Design review of a nanobody against a WYL domain-containing protein

The target is a WYL domain-containing protein from Secundilactobacillus, possibly a single domain of it: MLPGGKKINYKFRYWAYPQTALDKLPNSRVTHTYPDGSVDIEGADLGAQGALLWVLSQGKNLKVIRPQSLVDLVKANLKATLAFYEDDAE

The starting nanobody, numbered sequentially along its chain, is: EVQLQASGGGLVQAGGSLRLSCAASRSILGFNSMGWYRQAPGKQRELVASITSGGYTNYPDSVKGRFAISRDNAENTVYLQMNSLKPEDTAVYYCNTYLHPGRQFWGQGTQVTVSS

The predicted pose of the binder on its target:
């Protein structure tokens, strides 16, 4: 993880191979398995900036459940990013 | 909103193979999960294969090693390759999708009949 930044306790829902997330997220664990094949993954003490970067890299394969501060950052980043391409579609 | 069309069923001898197709009315890149279920007369519907948006696949032991799910994003189609078919695989096969958590859609079934 990048140095500095706020630490977070988190919960993600994940639609790729669970081990990929567990390998990336030290001391994380699967806390639930859904009928659609996805899992909930929880952990603590994750650097918020590194979390944002990795979460964005996962696209639709990852949903941030908590903390709300990370959800808000993801939403803001995706809205700003999408705006680049909507202008091109004109 | 999402329409799914399953096809490829038919009659096949035991030990044979079939490939089922499930064509979606919209891009499957937006789906969190797609799967195949089957239901034999008098039995409950059971999952036989699923694939998540991240490519993670799941199979029950009864078909593991014999069935393979795959997808073709360009054709908006999900496949079920069924090998080494047994009479007990005889059922109506349904495809389904989770567009996202809480929004599930089903296709009409396609009959698979395996004669011994």
């Amino acid at each position: 993880m990048l140095p500095g930044g706020k630490k977070i306790n988190y919960k993600f829902r994940y639609w790729a191979y669970p081990q990929t997330a567990l390998d990336k997220l030290p001391n994380s664990r699967v806390t639930h398995t859904y009928p659609d094949g996805s899992v909930d993954i929880e952990g603590a003490d994750l650097g918020a900036q590194g979390a944002l970067l990795w979460v964005l890299s996962q696209g639709k394969n990852l949903k941030v459940i908590r903390p709300q501060s990370l959800v808000d950052l993801v939403k803001a980043n995706l809205k700003a990013t999408l705006a680049f391409y909507e202008d091109d579609a004109e | 909103e999402v329409q799914l069309q399953a096809s490829g069923g038919g009659l096949v001898q035991a030990g044979g193979s079939l490939r089922l197709s499930c064509a979606a009315s919209r891009s499957i890149l937006g789906f969190n999960s797609m799967g195949w279920y089957r239901q034999a007369p008098g039995k409950q519907r059971e999952l036989v294969a699923s694939i998540t948006s991240g490519g993670y696949t799941n199979y029950p032991d009864s078909v593991k090693g014999r069935f393979a799910i795959s997808r073709d994003n360009a054709e908006n189609t999900v496949y079920l390759q069924m090998n080494s078919l047994k009479p007990e695989d005889t059922a109506v096969y349904y495809c389904n999708t989770y567009l996202h958590p809480g929004r599930q859609f089903w296709g009409q079934g396609t009959q698979v009949t395996v004669s011994s």

All structures here are predicted, and every change in binding is a computer model's judgment of them rather than a measurement.

The first round tries Gly54→Ile in the binder's CDR2, and affinity will probably fall sharply. In the starting design, which is the initial baseline, the backbone of Gly54 hydrogen-bonds to the backbone of target Trp15 and to target Asn61. With isoleucine, the model cannot place the nanobody reliably. A branched side chain may crowd this close approach or disfavor the backbone shape it needs. Gly54 stays.

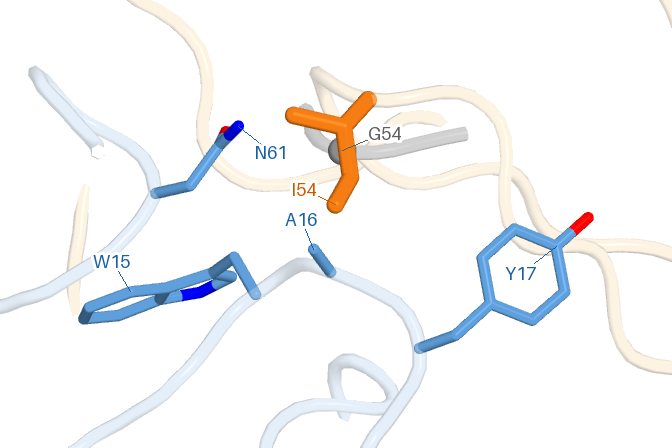
Gly54→Ile is laid onto the baseline pose near target Trp15, Ala16, Tyr17 and Asn61, with the old side chain gray, the new one orange and target residues blue, as in all the close-ups. Here and below, any dashes link polar atoms that lie close in one sampled model; some don't hold up in repeat predictions, and the text doesn't count them.

When Arg103→Lys is introduced into the baseline, predicted binding holds about steady. Neither residue makes a lasting contact with the target from this CDR3 position, and the swap keeps a long, positively charged side chain, so the interface probably has little to register. The change is not kept.

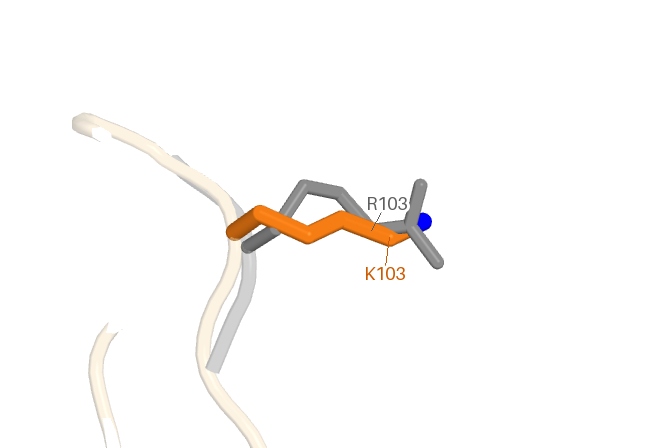
Arg103→Lys is shown with no target residue close enough to draw.

Adding Thr52→Asn to the binder should make binding much weaker. Thr52, in CDR2, hydrogen-bonds to the backbone of target Trp15 and rests against Trp15 and Gly37. The variant has no dependable bound arrangement. Asparagine can also form hydrogen bonds, but it lacks threonine's methyl group, and its polar amide may be a poor partner for the tryptophan. The baseline keeps Thr52.

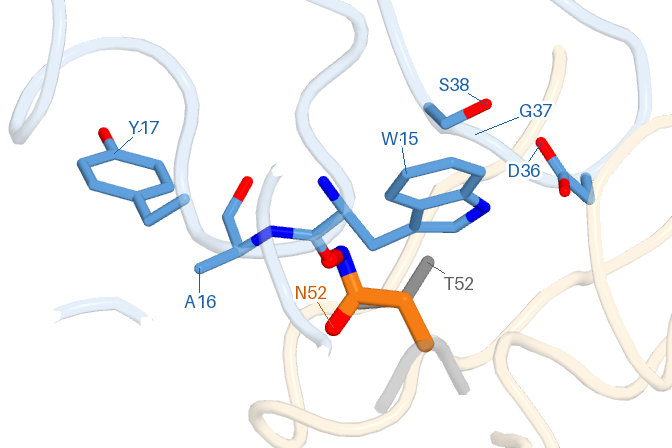
Thr52→Asn is shown with target Trp15, Ala16, Tyr17, Asp36, Gly37 and Ser38.

Introduced into the binder, Gly54→Asn gives a predicted affinity that is severely compromised. The model finds no convincing complex to replace the one in which glycine bonds to target Trp15 and Asn61. Asparagine is often the best stand-in for glycine in a tight turn, so this result suggests that room matters here, perhaps along with backbone shape. The change is dropped.

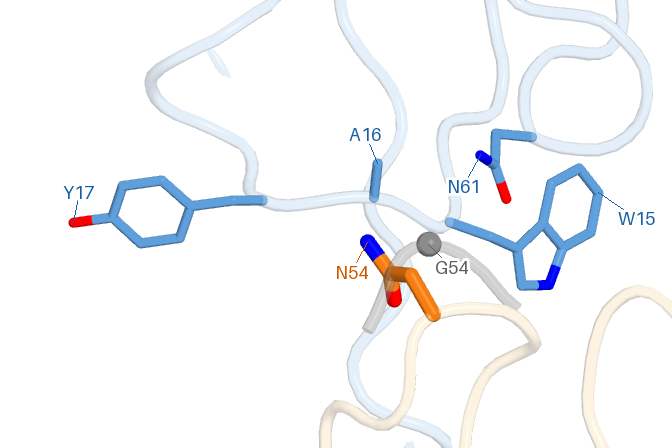
Gly54→Asn is shown with target Trp15, Ala16, Tyr17 and Asn61.

With Tyr56→Asp, affinity for the target will probably drop a long way. The ring of Tyr56, in CDR2, lies against target Tyr17 and Pro18, and both aromatic rings and prolines make good partners for a tyrosine. The aspartate variant yields no trustworthy placement, plausibly because a short, charged side chain cannot cover that largely nonpolar patch. Tyr56 remains.

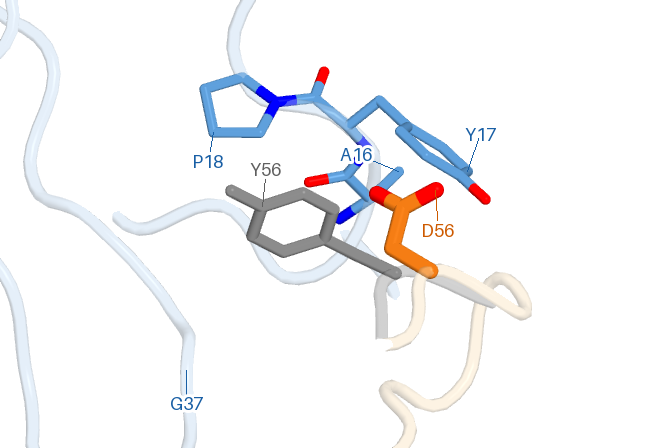
Tyr56→Asp is laid onto the baseline pose near target Ala16, Tyr17, Pro18 and Gly37.

When Leu29→Phe goes into CDR1, predicted binding declines steeply. Leu29 only grazes target Lys60, yet with phenylalanine the way the two proteins meet becomes uncertain. So faint a contact does not explain the loss. The leucine may instead help to shape its own loop, and it is retained.

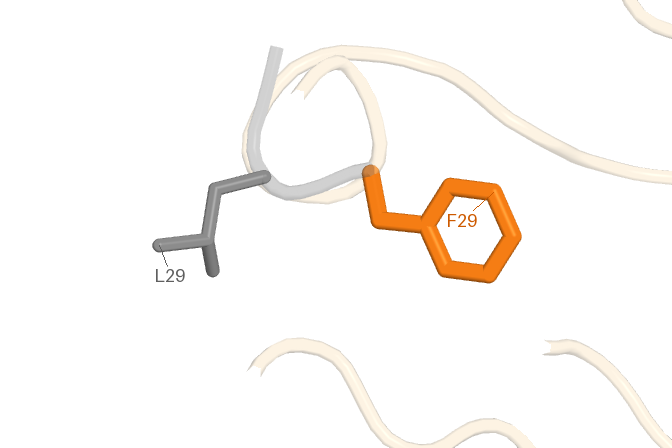
Leu29→Phe is laid onto the baseline pose, with no target residue near enough to draw.

Making the change His100→Phe in CDR3 should weaken binding greatly. His100 has only a glancing contact with target Lys60, and the variant cannot be docked with any assurance. Phenylalanine keeps a flat ring but gives up histidine's hydrogen-bonding nitrogens, which might matter to the loop, though the contacts leave the cause open. The baseline is unchanged.

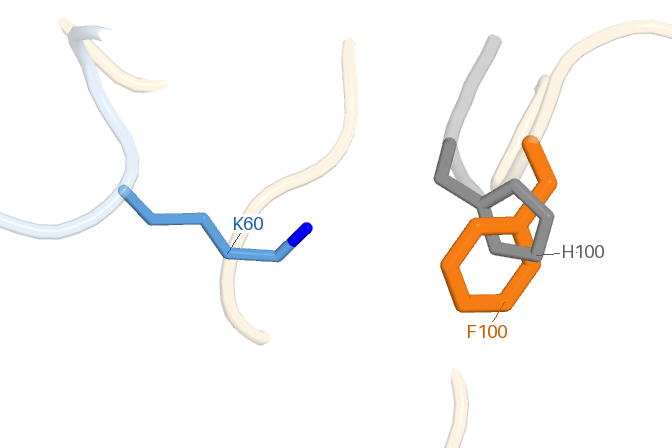
His100→Phe is laid onto the baseline pose beside target Lys60.

Placed in CDR2, Gly55→Met leaves predicted affinity roughly conserved. The backbone of Gly55 hydrogen-bonds to target Tyr17, whereas methionine merely brushes that residue. The bond therefore seems dispensable, and this position appears to have room that neighboring position 54 lacks. With no clear gain, the change is set aside.

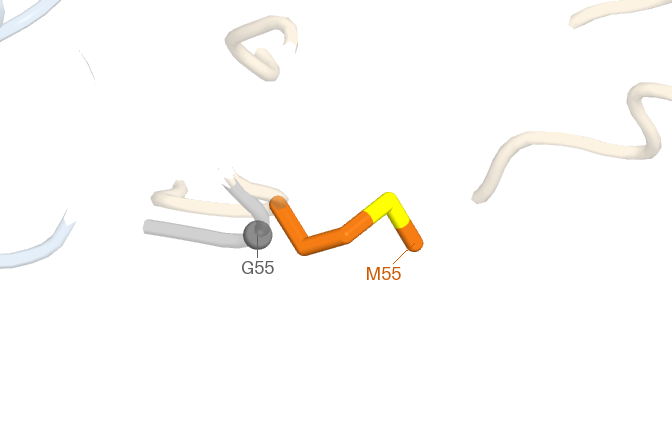
Gly55→Met is shown with no target residue within drawing distance.

In the event of Ser53→Gly, affinity will probably decrease drastically. Ser53, in CDR2, hydrogen-bonds to target Asn61, and without it the model settles on no reliable binding mode. Glycine removes the hydroxyl and also makes a third consecutive glycine, so a lost bond and a looser loop are both plausible causes. Ser53 stays.

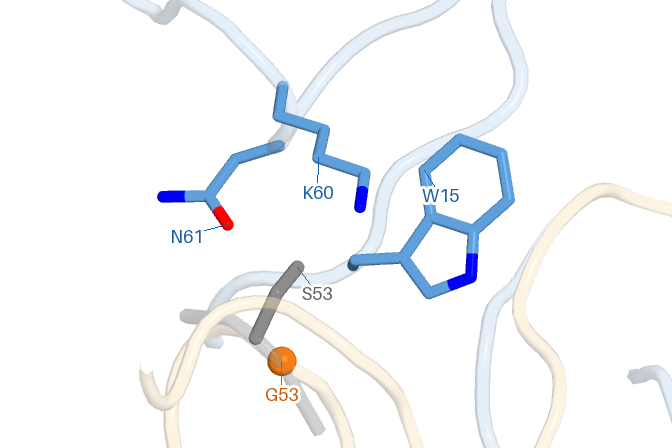
Ser53→Gly is shown with target Trp15, Lys60 and Asn61.

When Gly54→Met is introduced, predicted binding falls heavily. Again no credible complex emerges in place of the one with glycine's backbone bonds to target Trp15 and Asn61. Branched, polar and flexible side chains have now all fared alike, which suggests that the trouble lies in having a side chain here at all. Glycine is kept.

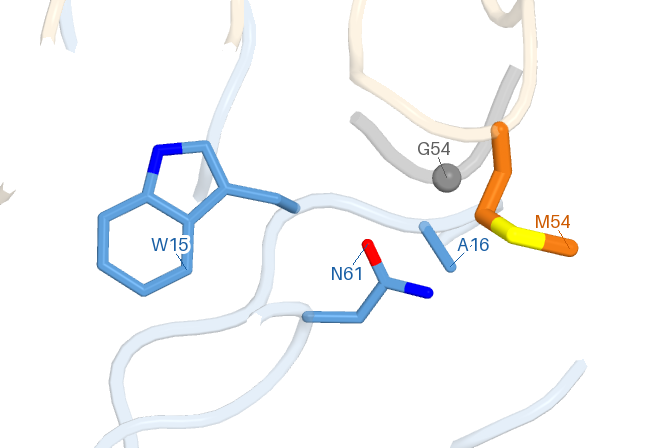
Gly54→Met is shown with target Trp15, Ala16 and Asn61.

Adding Gly55→Leu should make binding little different. Leucine preserves glycine's backbone hydrogen bond to target Tyr17 and adds no contact of its own. Since methionine loses that bond and leucine keeps it with much the same result, position 55 looks tolerant but unrewarding for nonpolar bulk. The starting design remains the baseline.

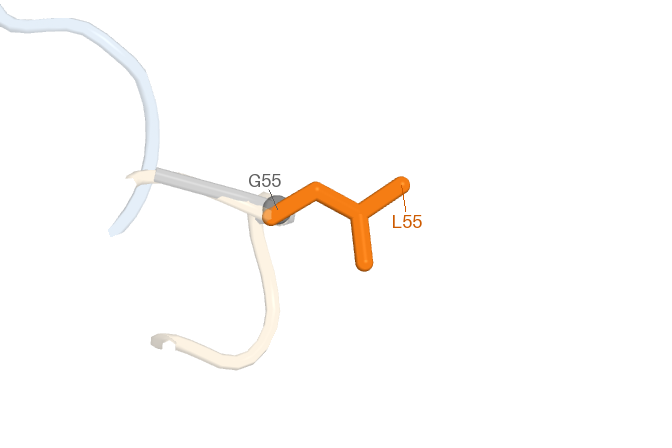
Gly55→Leu is shown with no target residue close enough to include.

Introduced into CDR1, Gly30→Ser gives a predicted affinity that is badly compromised. Gly30 hydrogen-bonds through its backbone to target Lys60, and the serine variant has no well-defined position on the target. Serine has the backbone atoms to make the same bond, so the contacts do not account for the result. The change is discarded.

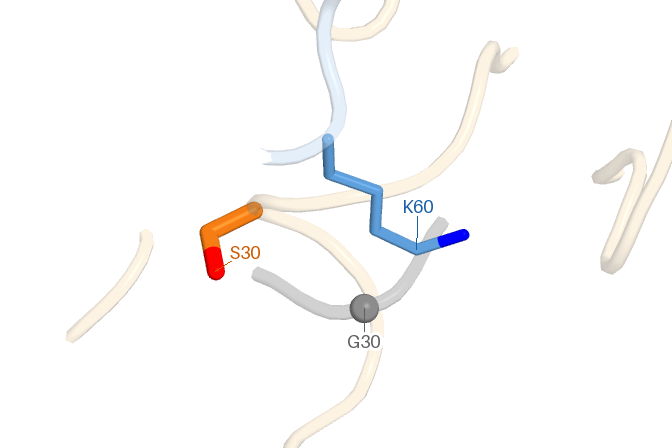
Gly30→Ser is laid onto the baseline pose beside target Lys60.

With Gly30→Phe, affinity for the target will probably increase. The backbone hydrogen bond to target Lys60 persists, and the ring makes no new steady contact, so the source of the gain is unclear. Position 30 evidently does not require glycine. One possibility is that a large nonpolar residue settles CDR1 in a useful shape that serine does not support. Phe30 is carried into the new baseline.

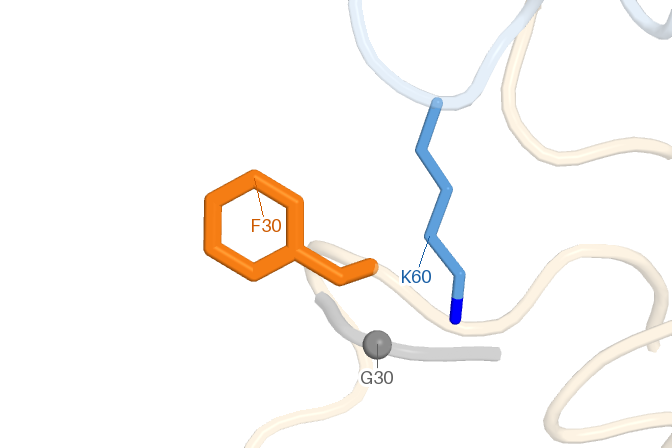
Gly30→Phe is shown beside target Lys60.

When Leu99→Glu is introduced into this baseline, predicted binding improves. In the Phe30 design, Leu99 of CDR3 makes a backbone hydrogen bond to target Lys60, and glutamate makes the same one. No salt bridge appears. A negative charge in the lysine's vicinity could help at longer range, but that is an inference the contacts do not establish. Glu99 joins Phe30 in the baseline.

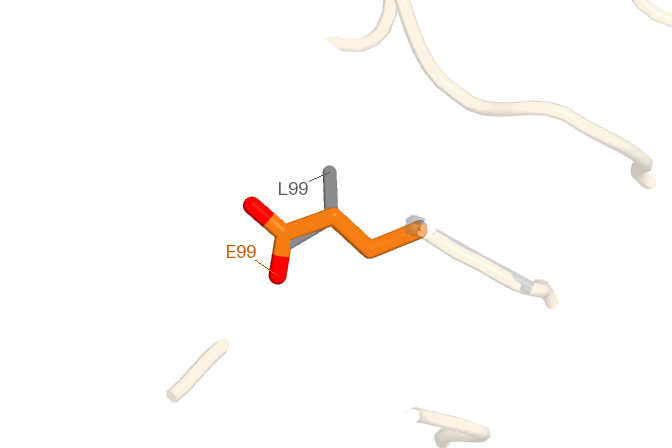
Leu99→Glu is shown without target residues, none being near enough to draw.

Adding Tyr98→Lys to CDR3 should make binding far weaker. Tyr98 leans against target Asp36, but lysine finds no stable partner, despite its complementary charge. The surroundings shift too. Binder Ser33 loses its hydrogen bond to the Asp36 backbone, Thr52 leaves target Gly37, and Pro101 leaves target Arg13. Meanwhile binder Ser50 touches Asp36 and bonds to its backbone, and Tyr56 reaches Gly37. The ring may support this part of the interface in a way a flexible charged chain cannot. Tyr98 is retained.

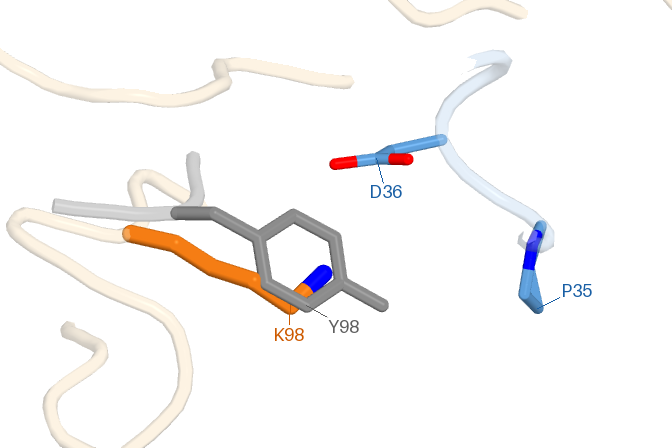
Tyr98→Lys is shown with target Pro35 and Asp36.

Introduced into the binder, Ser53→Asp gives a much lower predicted affinity. Where serine hydrogen-bonds to target Asn61, aspartate leaves the model without a reliable complex. It is larger and charged, and it cannot donate a hydrogen bond as a hydroxyl does. Together with the glycine result, this suggests that the site wants a small, neutral, polar side chain. The change is not adopted.

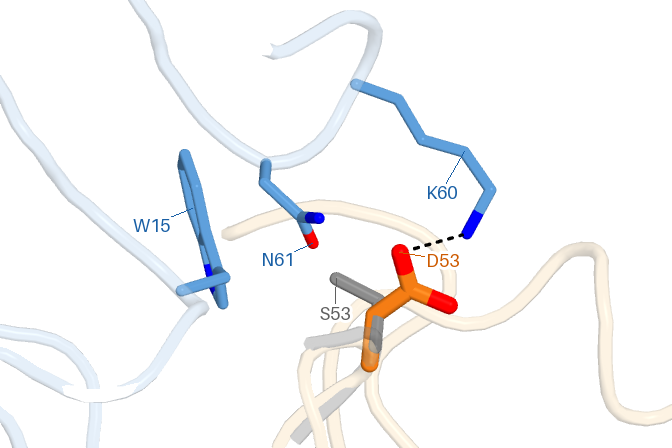
Ser53→Asp is shown with target Trp15, Lys60 and Asn61.

In the event of Tyr56→Glu, affinity will probably fall steeply. Glutamate touches target Ala16 and Tyr17 but gives up tyrosine's contact with Pro18. Binder Gly55 loses its backbone bond to Tyr17, and at target Asp36 the backbone bond from binder Ser33 and the contact from Tyr98 disappear, while Ser50 moves in. Both acidic replacements thus fare badly, probably because neither reproduces a broad ring lying over Tyr17 and Pro18. The baseline keeps its tyrosine.

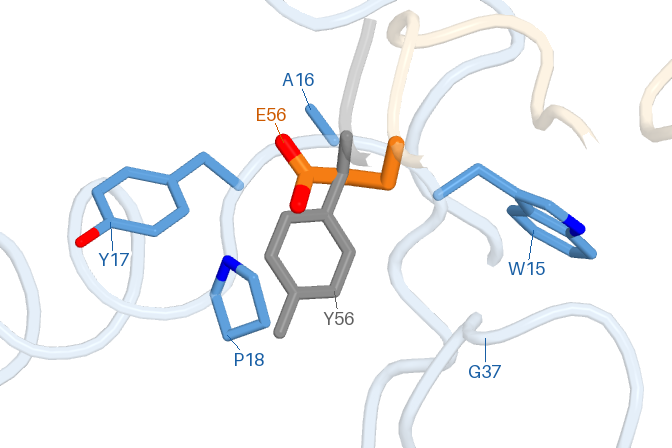
Tyr56→Glu is shown with target Trp15, Ala16, Tyr17, Pro18 and Gly37.

When Asn32→Leu goes into CDR1, predicted binding declines. Asn32 both sits against target Trp15 and hydrogen-bonds to the backbone of target Lys60. Leucine, similar in size but nonpolar, keeps only the tryptophan contact. Binder Phe30 and Glu99 also lose their backbone bonds to Lys60, although Leu29 gains one. The amide seems to help organize the binder's hold around that lysine, and Asn32 stays.

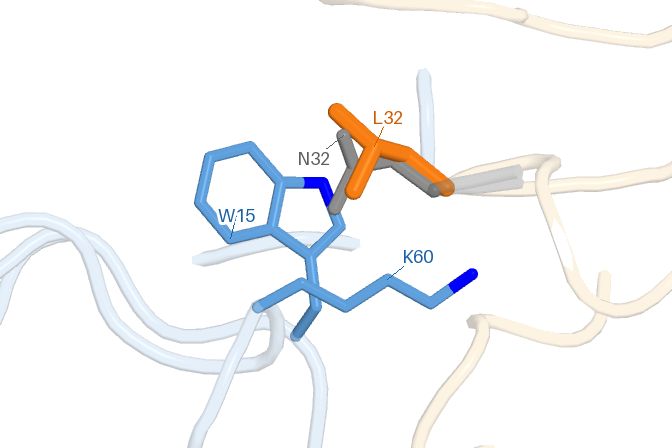
Asn32→Leu is shown with target Trp15 and Lys60.

Adding Thr52→Leu should make binding tighter. Leucine gives up threonine's hydrogen bond to the backbone of target Trp15 and its contact with Gly37, and instead fits against Trp15, Asp36 and Ser38. The bonding around Asp36 rearranges, with binder Ser33 switching from its backbone to its side chain and binder Ser50 and Asn58 taking up backbone bonds. Binder Tyr98 loses touch with Asp36, and Pro101 with target Arg13. Since asparagine is similar in size and fares far worse, nonpolar packing appears to matter more here than hydrogen-bonding ability. Leu52 is carried forward.

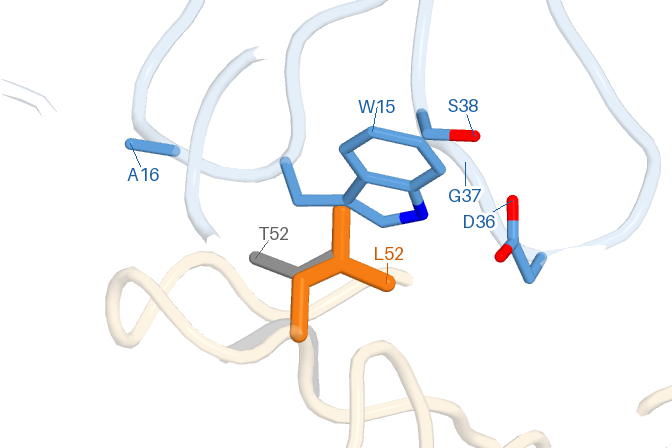
Thr52→Leu is shown with target Trp15, Ala16, Asp36, Gly37 and Ser38.

The best design combines Gly30→Phe, Leu99→Glu and Thr52→Leu. It is predicted to bind far better than the start, and its interface is modelled with confidence.

Its sequence is: EVQLQASGGGLVQAGGSLRLSCAASRSILFFNSMGWYRQAPGKQRELVASILSGGYTNYPDSVKGRFAISRDNAENTVYLQMNSLKPEDTAVYYCNTYEHPGRQFWGQGTQVTVSS

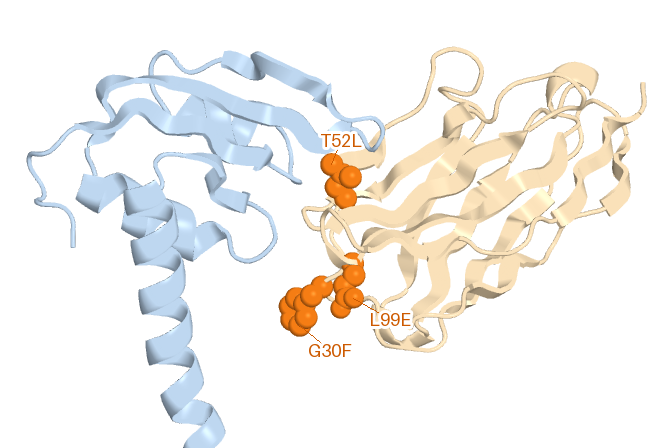
The whole final complex is shown with the target pale blue, the binder pale orange and the side chains that differ from the start as orange spheres.

The predictions favor a binder that surrounds target Trp15, covers Tyr17 and Pro18, and hydrogen-bonds to Asp36, Lys60 and Asn61, on a surface made mostly of loops. CDR2 carries much of this. It does best with nonpolar leucine at 52 against Trp15, serine's small hydroxyl at 53 for Asn61, glycine at 54 for a close backbone approach, and tyrosine's ring at 56 over Ala16, Tyr17 and Pro18. Binder Ser33, Ser50 and Asn58 supply polar partners for Asp36, and Pro101 adds packing against Trp15, though none of these was varied.

Around target Lys60, the predictions favor the amide of binder Asn32, together with phenylalanine at 30 and glutamate at 99, both of which bond through their backbones and help for reasons that remain uncertain. Binder positions 55 and 103 tolerate the changes tried without a clear predicted gain. The changes to avoid are a side chain at 54, an acid at 53 or 56, glycine at 53, asparagine at 52, serine at 30, leucine at 32 and lysine at 98. Phenylalanine at 29 or 100 is also strongly disfavored, so a faint contact with this target is no assurance that a position is free to change.